# Fitting a minibinder to an alpha/beta fold hydrolase

A site that combines a greasy patch with an exposed strand edge poses two chemical problems at once. Apolar side chains need covering, while backbone groups need hydrogen-bond partners in just the right geometry. Here that site belongs to an alpha/beta fold hydrolase from Alphaproteobacteria, and the binder has 71 residues. Every structure and outcome below is a computational prediction about the interface, not a measurement.

Target sequence: MGLTAEGTSKFIQAGKHRLHYHEAGEGPALLMIHGGGPGAGGWSNYRRNIDAFAKHFRVIIPDLPGFSQSDKPVIDGSIYKYYADSMRDLLDVLGVDKAHIIGNSLGGATTLKLALDTPERADRLVLMGPGGGLQIYTPRPS

Starting binder: MDYSDEQIEAFIAEMDPPSDDEEGRISRKVLRAWLTTKGAVVVDFDDKRRIKRVTIFDENGNERELELKDE

The binder lays its first two helices against the target's helices and loops, and pairs its first strand with a target strand. Each trial swaps binder residues in the reference, meaning the best design so far.

## Trial 1

Would L35H + G39D + V41G + F45M help or hurt predicted binding?

Result: Hurt, badly.

No reliable pose emerges. In the reference, binder G39 and V41 form backbone hydrogen bonds with target G129 and L127, and F45 rests on target D123 and L125. Glycine favors strands much less than valine does, so V41G may loosen the pairing.

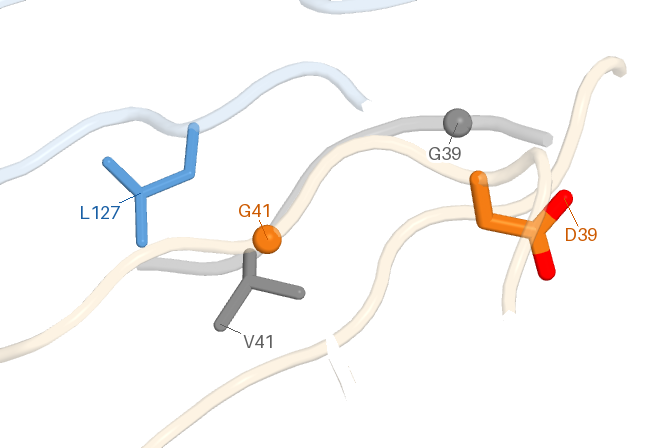
V41G and G39D near target L127, with old side chains gray, new ones orange and target residues blue. Here and below, any dashes link polar atoms that lie close in one sampled model; the text counts only contacts that most of the models share.

## Trial 2

Does M1I + E6K + E14F + F45Y compromise predicted binding?

Result: Yes, severely.

Again the binder finds no convincing placement. Its M1 and E6 have no lasting target contacts to lose, so suspicion falls on E14, which lies against target Y80, and F45 at the strand's end.

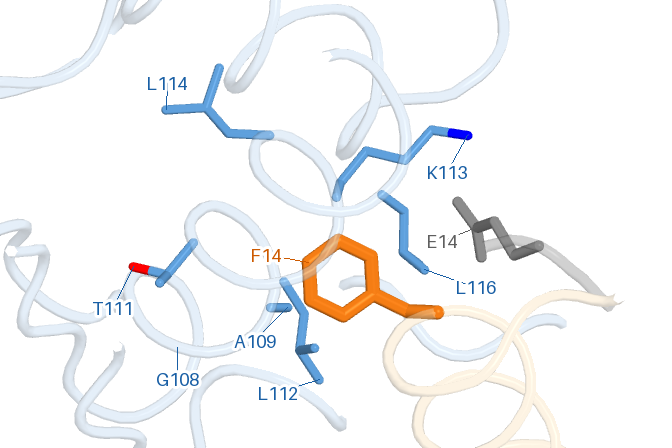
E14F laid onto the reference pose, with target residues including A109, L112 and K113.

## Trial 3

Is F11R + G39A + V41F + V43L expected to enhance or reduce affinity?

Result: Expected to reduce it.

The backbone bonds survive, and binder L43 even reaches target L127. But binder F11 covers target Y80 and A109, whereas R11 holds onto nothing. A charged, flexible chain is probably a poor substitute for a ring on this apolar surface.

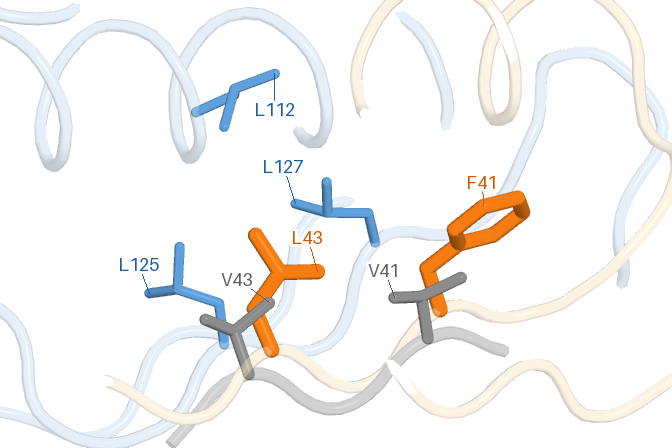
V43L and V41F with target L112, L125 and L127.

## Trial 4

Is the predicted effect of Y3R + Q7E + E14K + R49I enhancing, neutral or detrimental?

Result: Strongly detrimental.

Binder Y3 hydrogen-bonds to the target backbone at P130 and G131, and R3 lets go. K14 only grazes target Y80. Binder I49 adds contact with target P119, apparently too little to offset the losses.

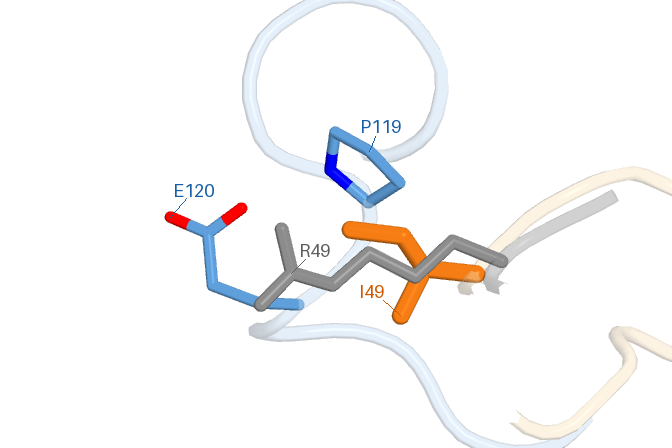
R49I beside target P119 and E120.

## Trial 5

Would W34F + V43E + D44I + F45I help or hurt the modelled interaction?

Result: Hurt.

The binder adopts a different pose. Its W34, in helix 2, sits among target residues including A109, L127 and P130 and hydrogen-bonds to the M128 backbone. F34 cannot donate that bond and ends up by target F53 and F57. The strand pairing slips, and binder D44's salt bridge with target R124 disappears.

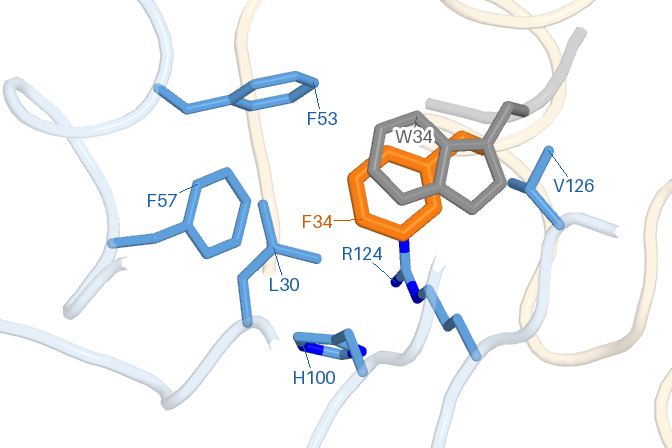
W34F, with the old binder laid onto the new pose, among target F53, F57, H100, R124 and V126.

## Trial 6

Does F11W + A40V weaken predicted binding?

Result: Yes, it does.

Binder W11 still covers target Y80 and A109, and V40 extends from target M128 to G133 and I136. However, the backbone bond between binder G39 and target G129 goes. Extra bulk may push the partners slightly out of alignment.

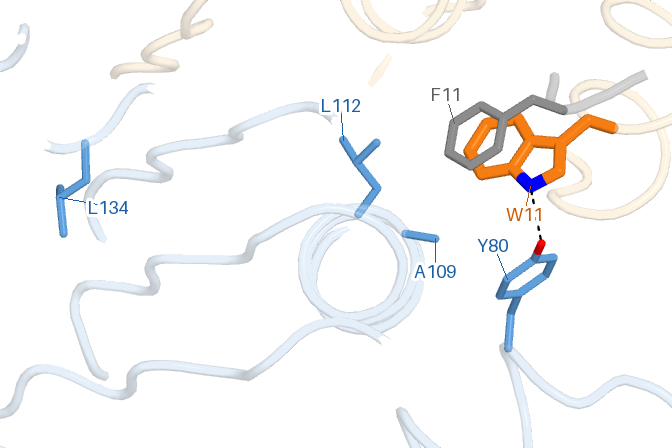
F11W with target Y80, A109, L112 and L134.

## Trial 7

Is Y3V + Q7N + E14A + F45A expected to raise or lower affinity?

Result: Expected to lower it sharply.

The prediction settles on no clear pose. These swaps shorten binder side chains that meet the target's P130 loop, Y80 and L125, plausibly removing several supports at once.

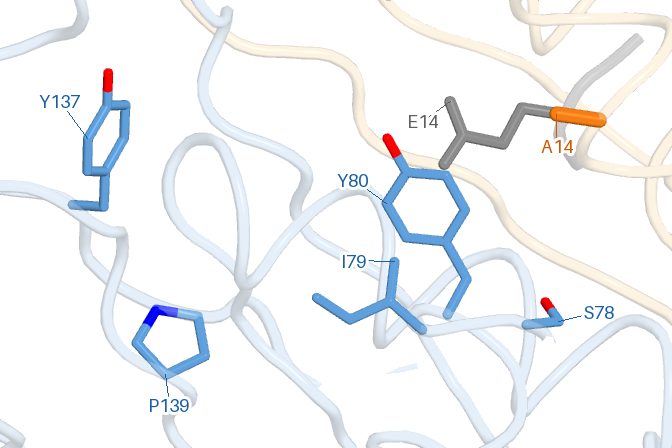
E14A near target S78, I79 and Y80.

## Trial 8

How does F11V + E14L rate for predicted affinity: enhancing, neutral or detrimental?

Result: Highly detrimental.

Both binder positions face target Y80 from helix 1, and the variant has no dependable pose. Being greasy is apparently not enough: valine lacks phenylalanine's reach and flat face, and leucine lacks glutamate's polar tip.

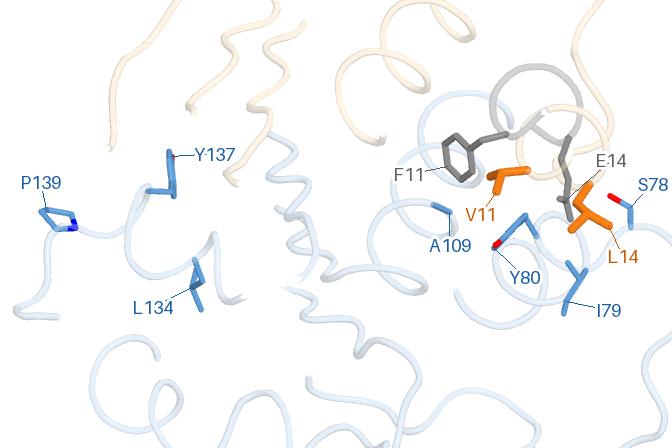
E14L and F11V with target residues including Y80, A109 and L134.

## Trial 9

Would F11S + M15R help or hurt the predicted interaction?

Result: Hurt, by a wide margin.

The pose shifts, and binder S11 loses touch with the target. Binder M15 spans target Y80, L112 and K113, but R15 keeps only Y80. Its positive charge may be unwelcome beside a leucine and a lysine.

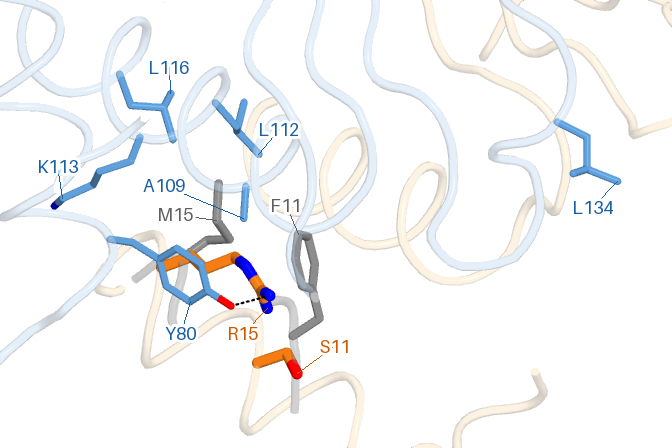
M15R and F11S with target Y80, A109, L112 and K113.

## Trial 10

Does L31M + W34Y compromise predicted binding?

Result: No, it improves it.

Binder M31 keeps target L112 and adds L116. Y34 occupies much the same place as the tryptophan, trading the hydrogen bond to target M128 for bonds to the S105 and A109 backbone, and adding contact with L112. A smaller ring with a polar tip may seat better here. Binder Y3 also gains a bond to the target's L134 backbone. Neither swap is tested alone, and both carry forward into the new reference.

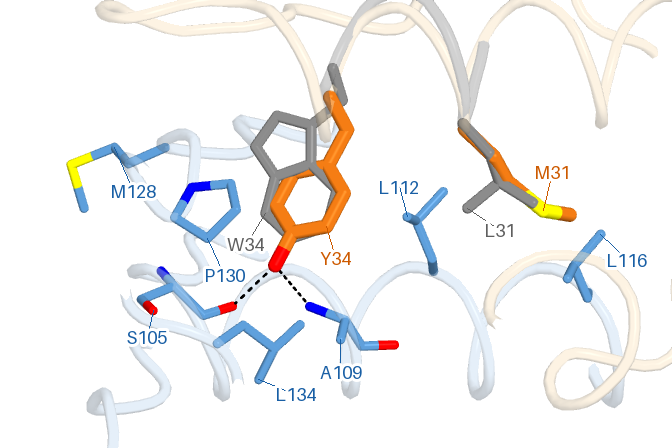
W34Y and L31M with target residues including S105, A109, L112 and L116.

## Trial 11

Is V30F + V42I expected to enhance or reduce affinity?

Result: Expected to reduce it greatly.

Binder F30 presses on target L112 and L127, which valine only brushes. Yet I42 loses target V126, and binder Y3 loses its hold on target G132, L134 and I136. Filling one gap may disturb the fit elsewhere.

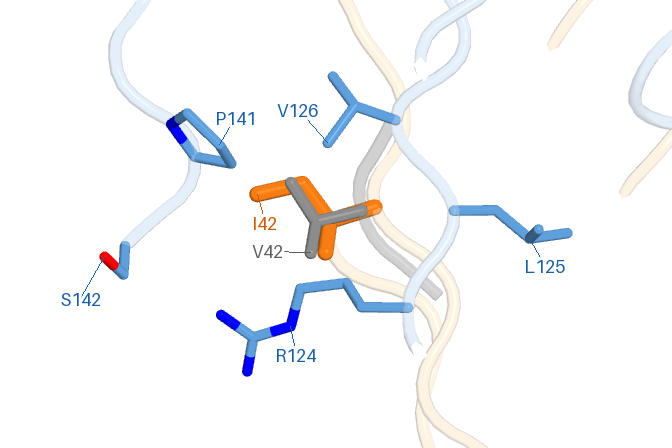
V42I with target residues including R124, L125 and V126.

## Trial 12

Is E6Q + T37I + V41A + R49M predicted to be enhancing, neutral or detrimental?

Result: Markedly detrimental.

Binder A41 keeps its backbone bond to target L127 but loses the side-chain packing. M49 escapes the like charge of target K98, yet gives up arginine's hydrogen bond to the A122 backbone. Binder F11 and Y34 both lose target L112, and I37's new contact with target G129 seems poor compensation.

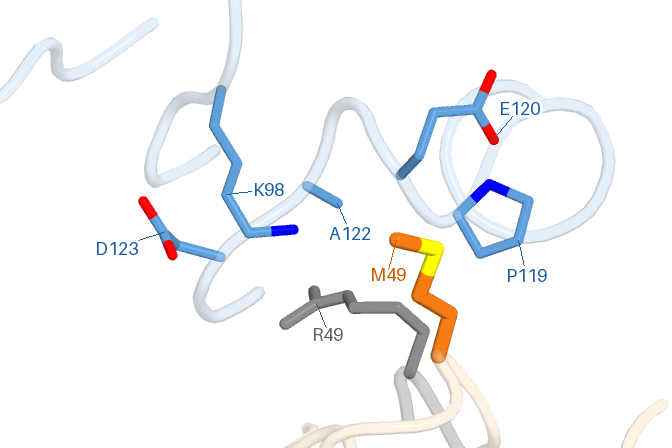
R49M with target residues including K98, P119, E120 and A122.

## Trial 13

Would D5E + E23R + S27F + E63P help or hurt predicted binding?

Result: Help.

On binder helix 2, E23 has no stable contact and S27 hardly reaches target L116. Now R23 hydrogen-bonds to the target backbone at A115 and L116, and F27 covers L112, A115 and L116. Arginine suits the free carbonyls near a helix end, and phenylalanine suits the greasy face. Binder E5 and P63 stay clear of the target, so R23 and F27 are the likelier contributors, though this is an inference. All four swaps join the reference.

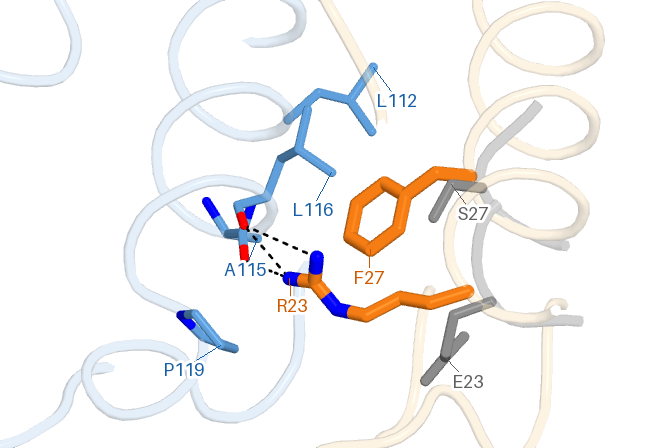
S27F and E23R with target L112, A115, L116 and P119.

## Trial 14

Does F11S + F27H + D44G + R49Q weaken the modelled interaction?

Result: Yes, drastically.

Binder F11 by now covers target Y80, A109, L134 and I136, while serine merely skims Y80. H27 loses target A115, G44 loses the salt bridge to target R124, and Q49 drops arginine's bonds to the target backbone. The blame cannot be divided among them.

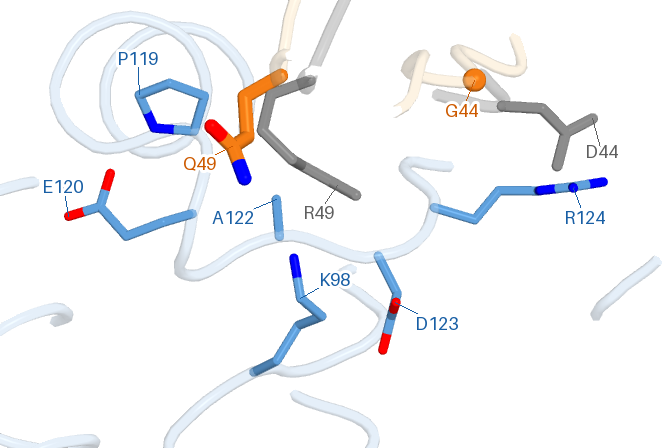
R49Q and D44G with target residues including P119, A122 and R124.

## Trial 15

Is M15H + K52S expected to raise or lower affinity?

Result: Expected to lower it substantially.

Binder H15 keeps target Y80 and K113 but loses L112 and the backbone bond to K113. The pose moves, and binder Y3 loses contacts along the target's P130 loop. Position 52 touches the target in neither form, so the likelier cause is trading flexible, apolar methionine for a polar ring.

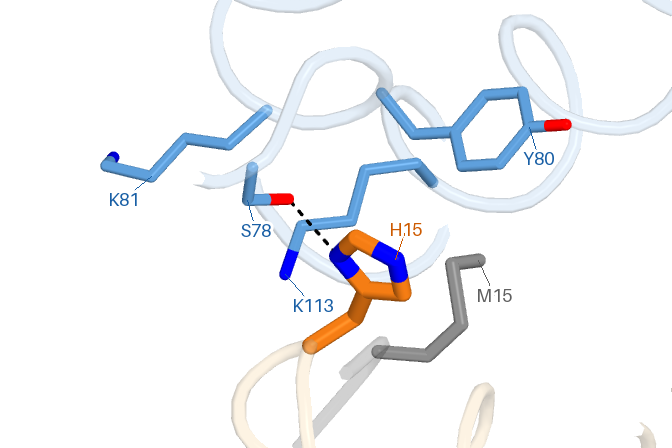
M15H, with the old binder laid onto the new pose, near target S78, Y80, K81 and K113.

## Trial 16

Is the computed effect of E6A + F11Y + M15P + R23S enhancing, neutral or detrimental?

Result: Severely detrimental.

No trustworthy pose is found. Proline may distort binder helix 1 where M15 meets the target, Y11 brings a hydroxyl to an apolar patch, and S23 is probably too short to reach the target's A115 and L116 backbone.

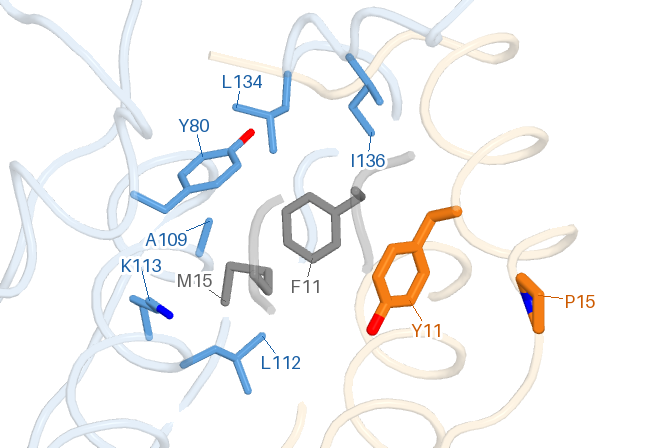
M15P and F11Y laid onto the reference pose, with target residues including Y80, A109, L112 and K113.

## Trial 17

Would E6R + F45I help or hurt predicted binding?

Result: Hurt.

Binder R6 gains a hydrogen bond to the target's P139 backbone, but I45 keeps only target L125 and loses D123. Binder Y34 also leaves target A109, bonding to the M128 backbone instead. Isoleucine may cover this end of the strand less well than a ring.

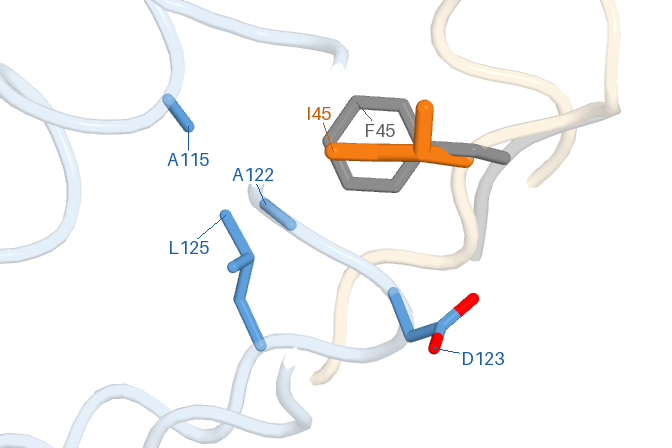
F45I with target A115, A122, D123 and L125.

## What this target wants

The best design comes from trial 13. It carries D5E + E23R + S27F + L31M + W34Y + E63P, and its predicted interface is confident and far better than the starting one.

Final binder: MDYSEEQIEAFIAEMDPPSDDERGRIFRKVMRAYLTTKGAVVVDFDDKRRIKRVTIFDENGNPRELELKDE

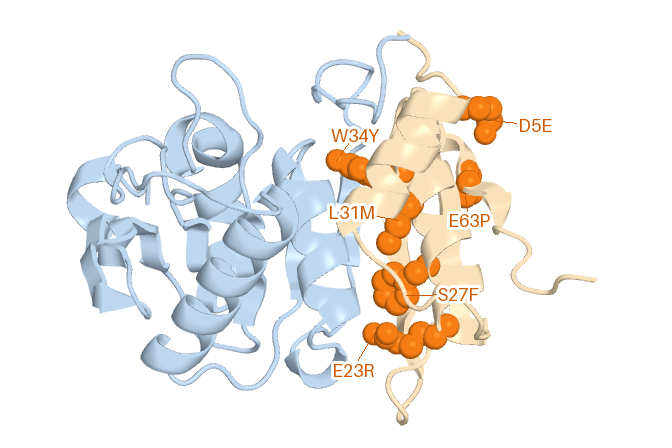
The final complex, with the target pale blue, the binder pale orange and side chains that differ from the start as orange spheres.

The predictions favor well-fitted apolar side chains over the target's Y80, A109, L112 and L116: phenylalanine at binder positions 11 and 27, and methionine at 15. Binder Y3 and Y34 combine rings with hydrogen bonds to the target backbone, R23 supplies a long donor at the edge of the patch, and E14 meets target S78 and Y80.

Along the strand, they favor keeping binder G39, V41 and V43 paired with target G129, L127 and L125, with a small, branched V42 between. Beyond that come an acid at binder 44 for target R124, phenylalanine at 45, and arginine at 49 to reach the target backbone.

These preferences come from grouped swaps, so each is tentative. Still, every variant that replaces binder Y3, F11, E14, M15 or F45 fares worse. The predictions argue against putting charge on the greasy patch, shrinking the strand's side chains, or adding bulk that gains a local contact while loosening the fit elsewhere.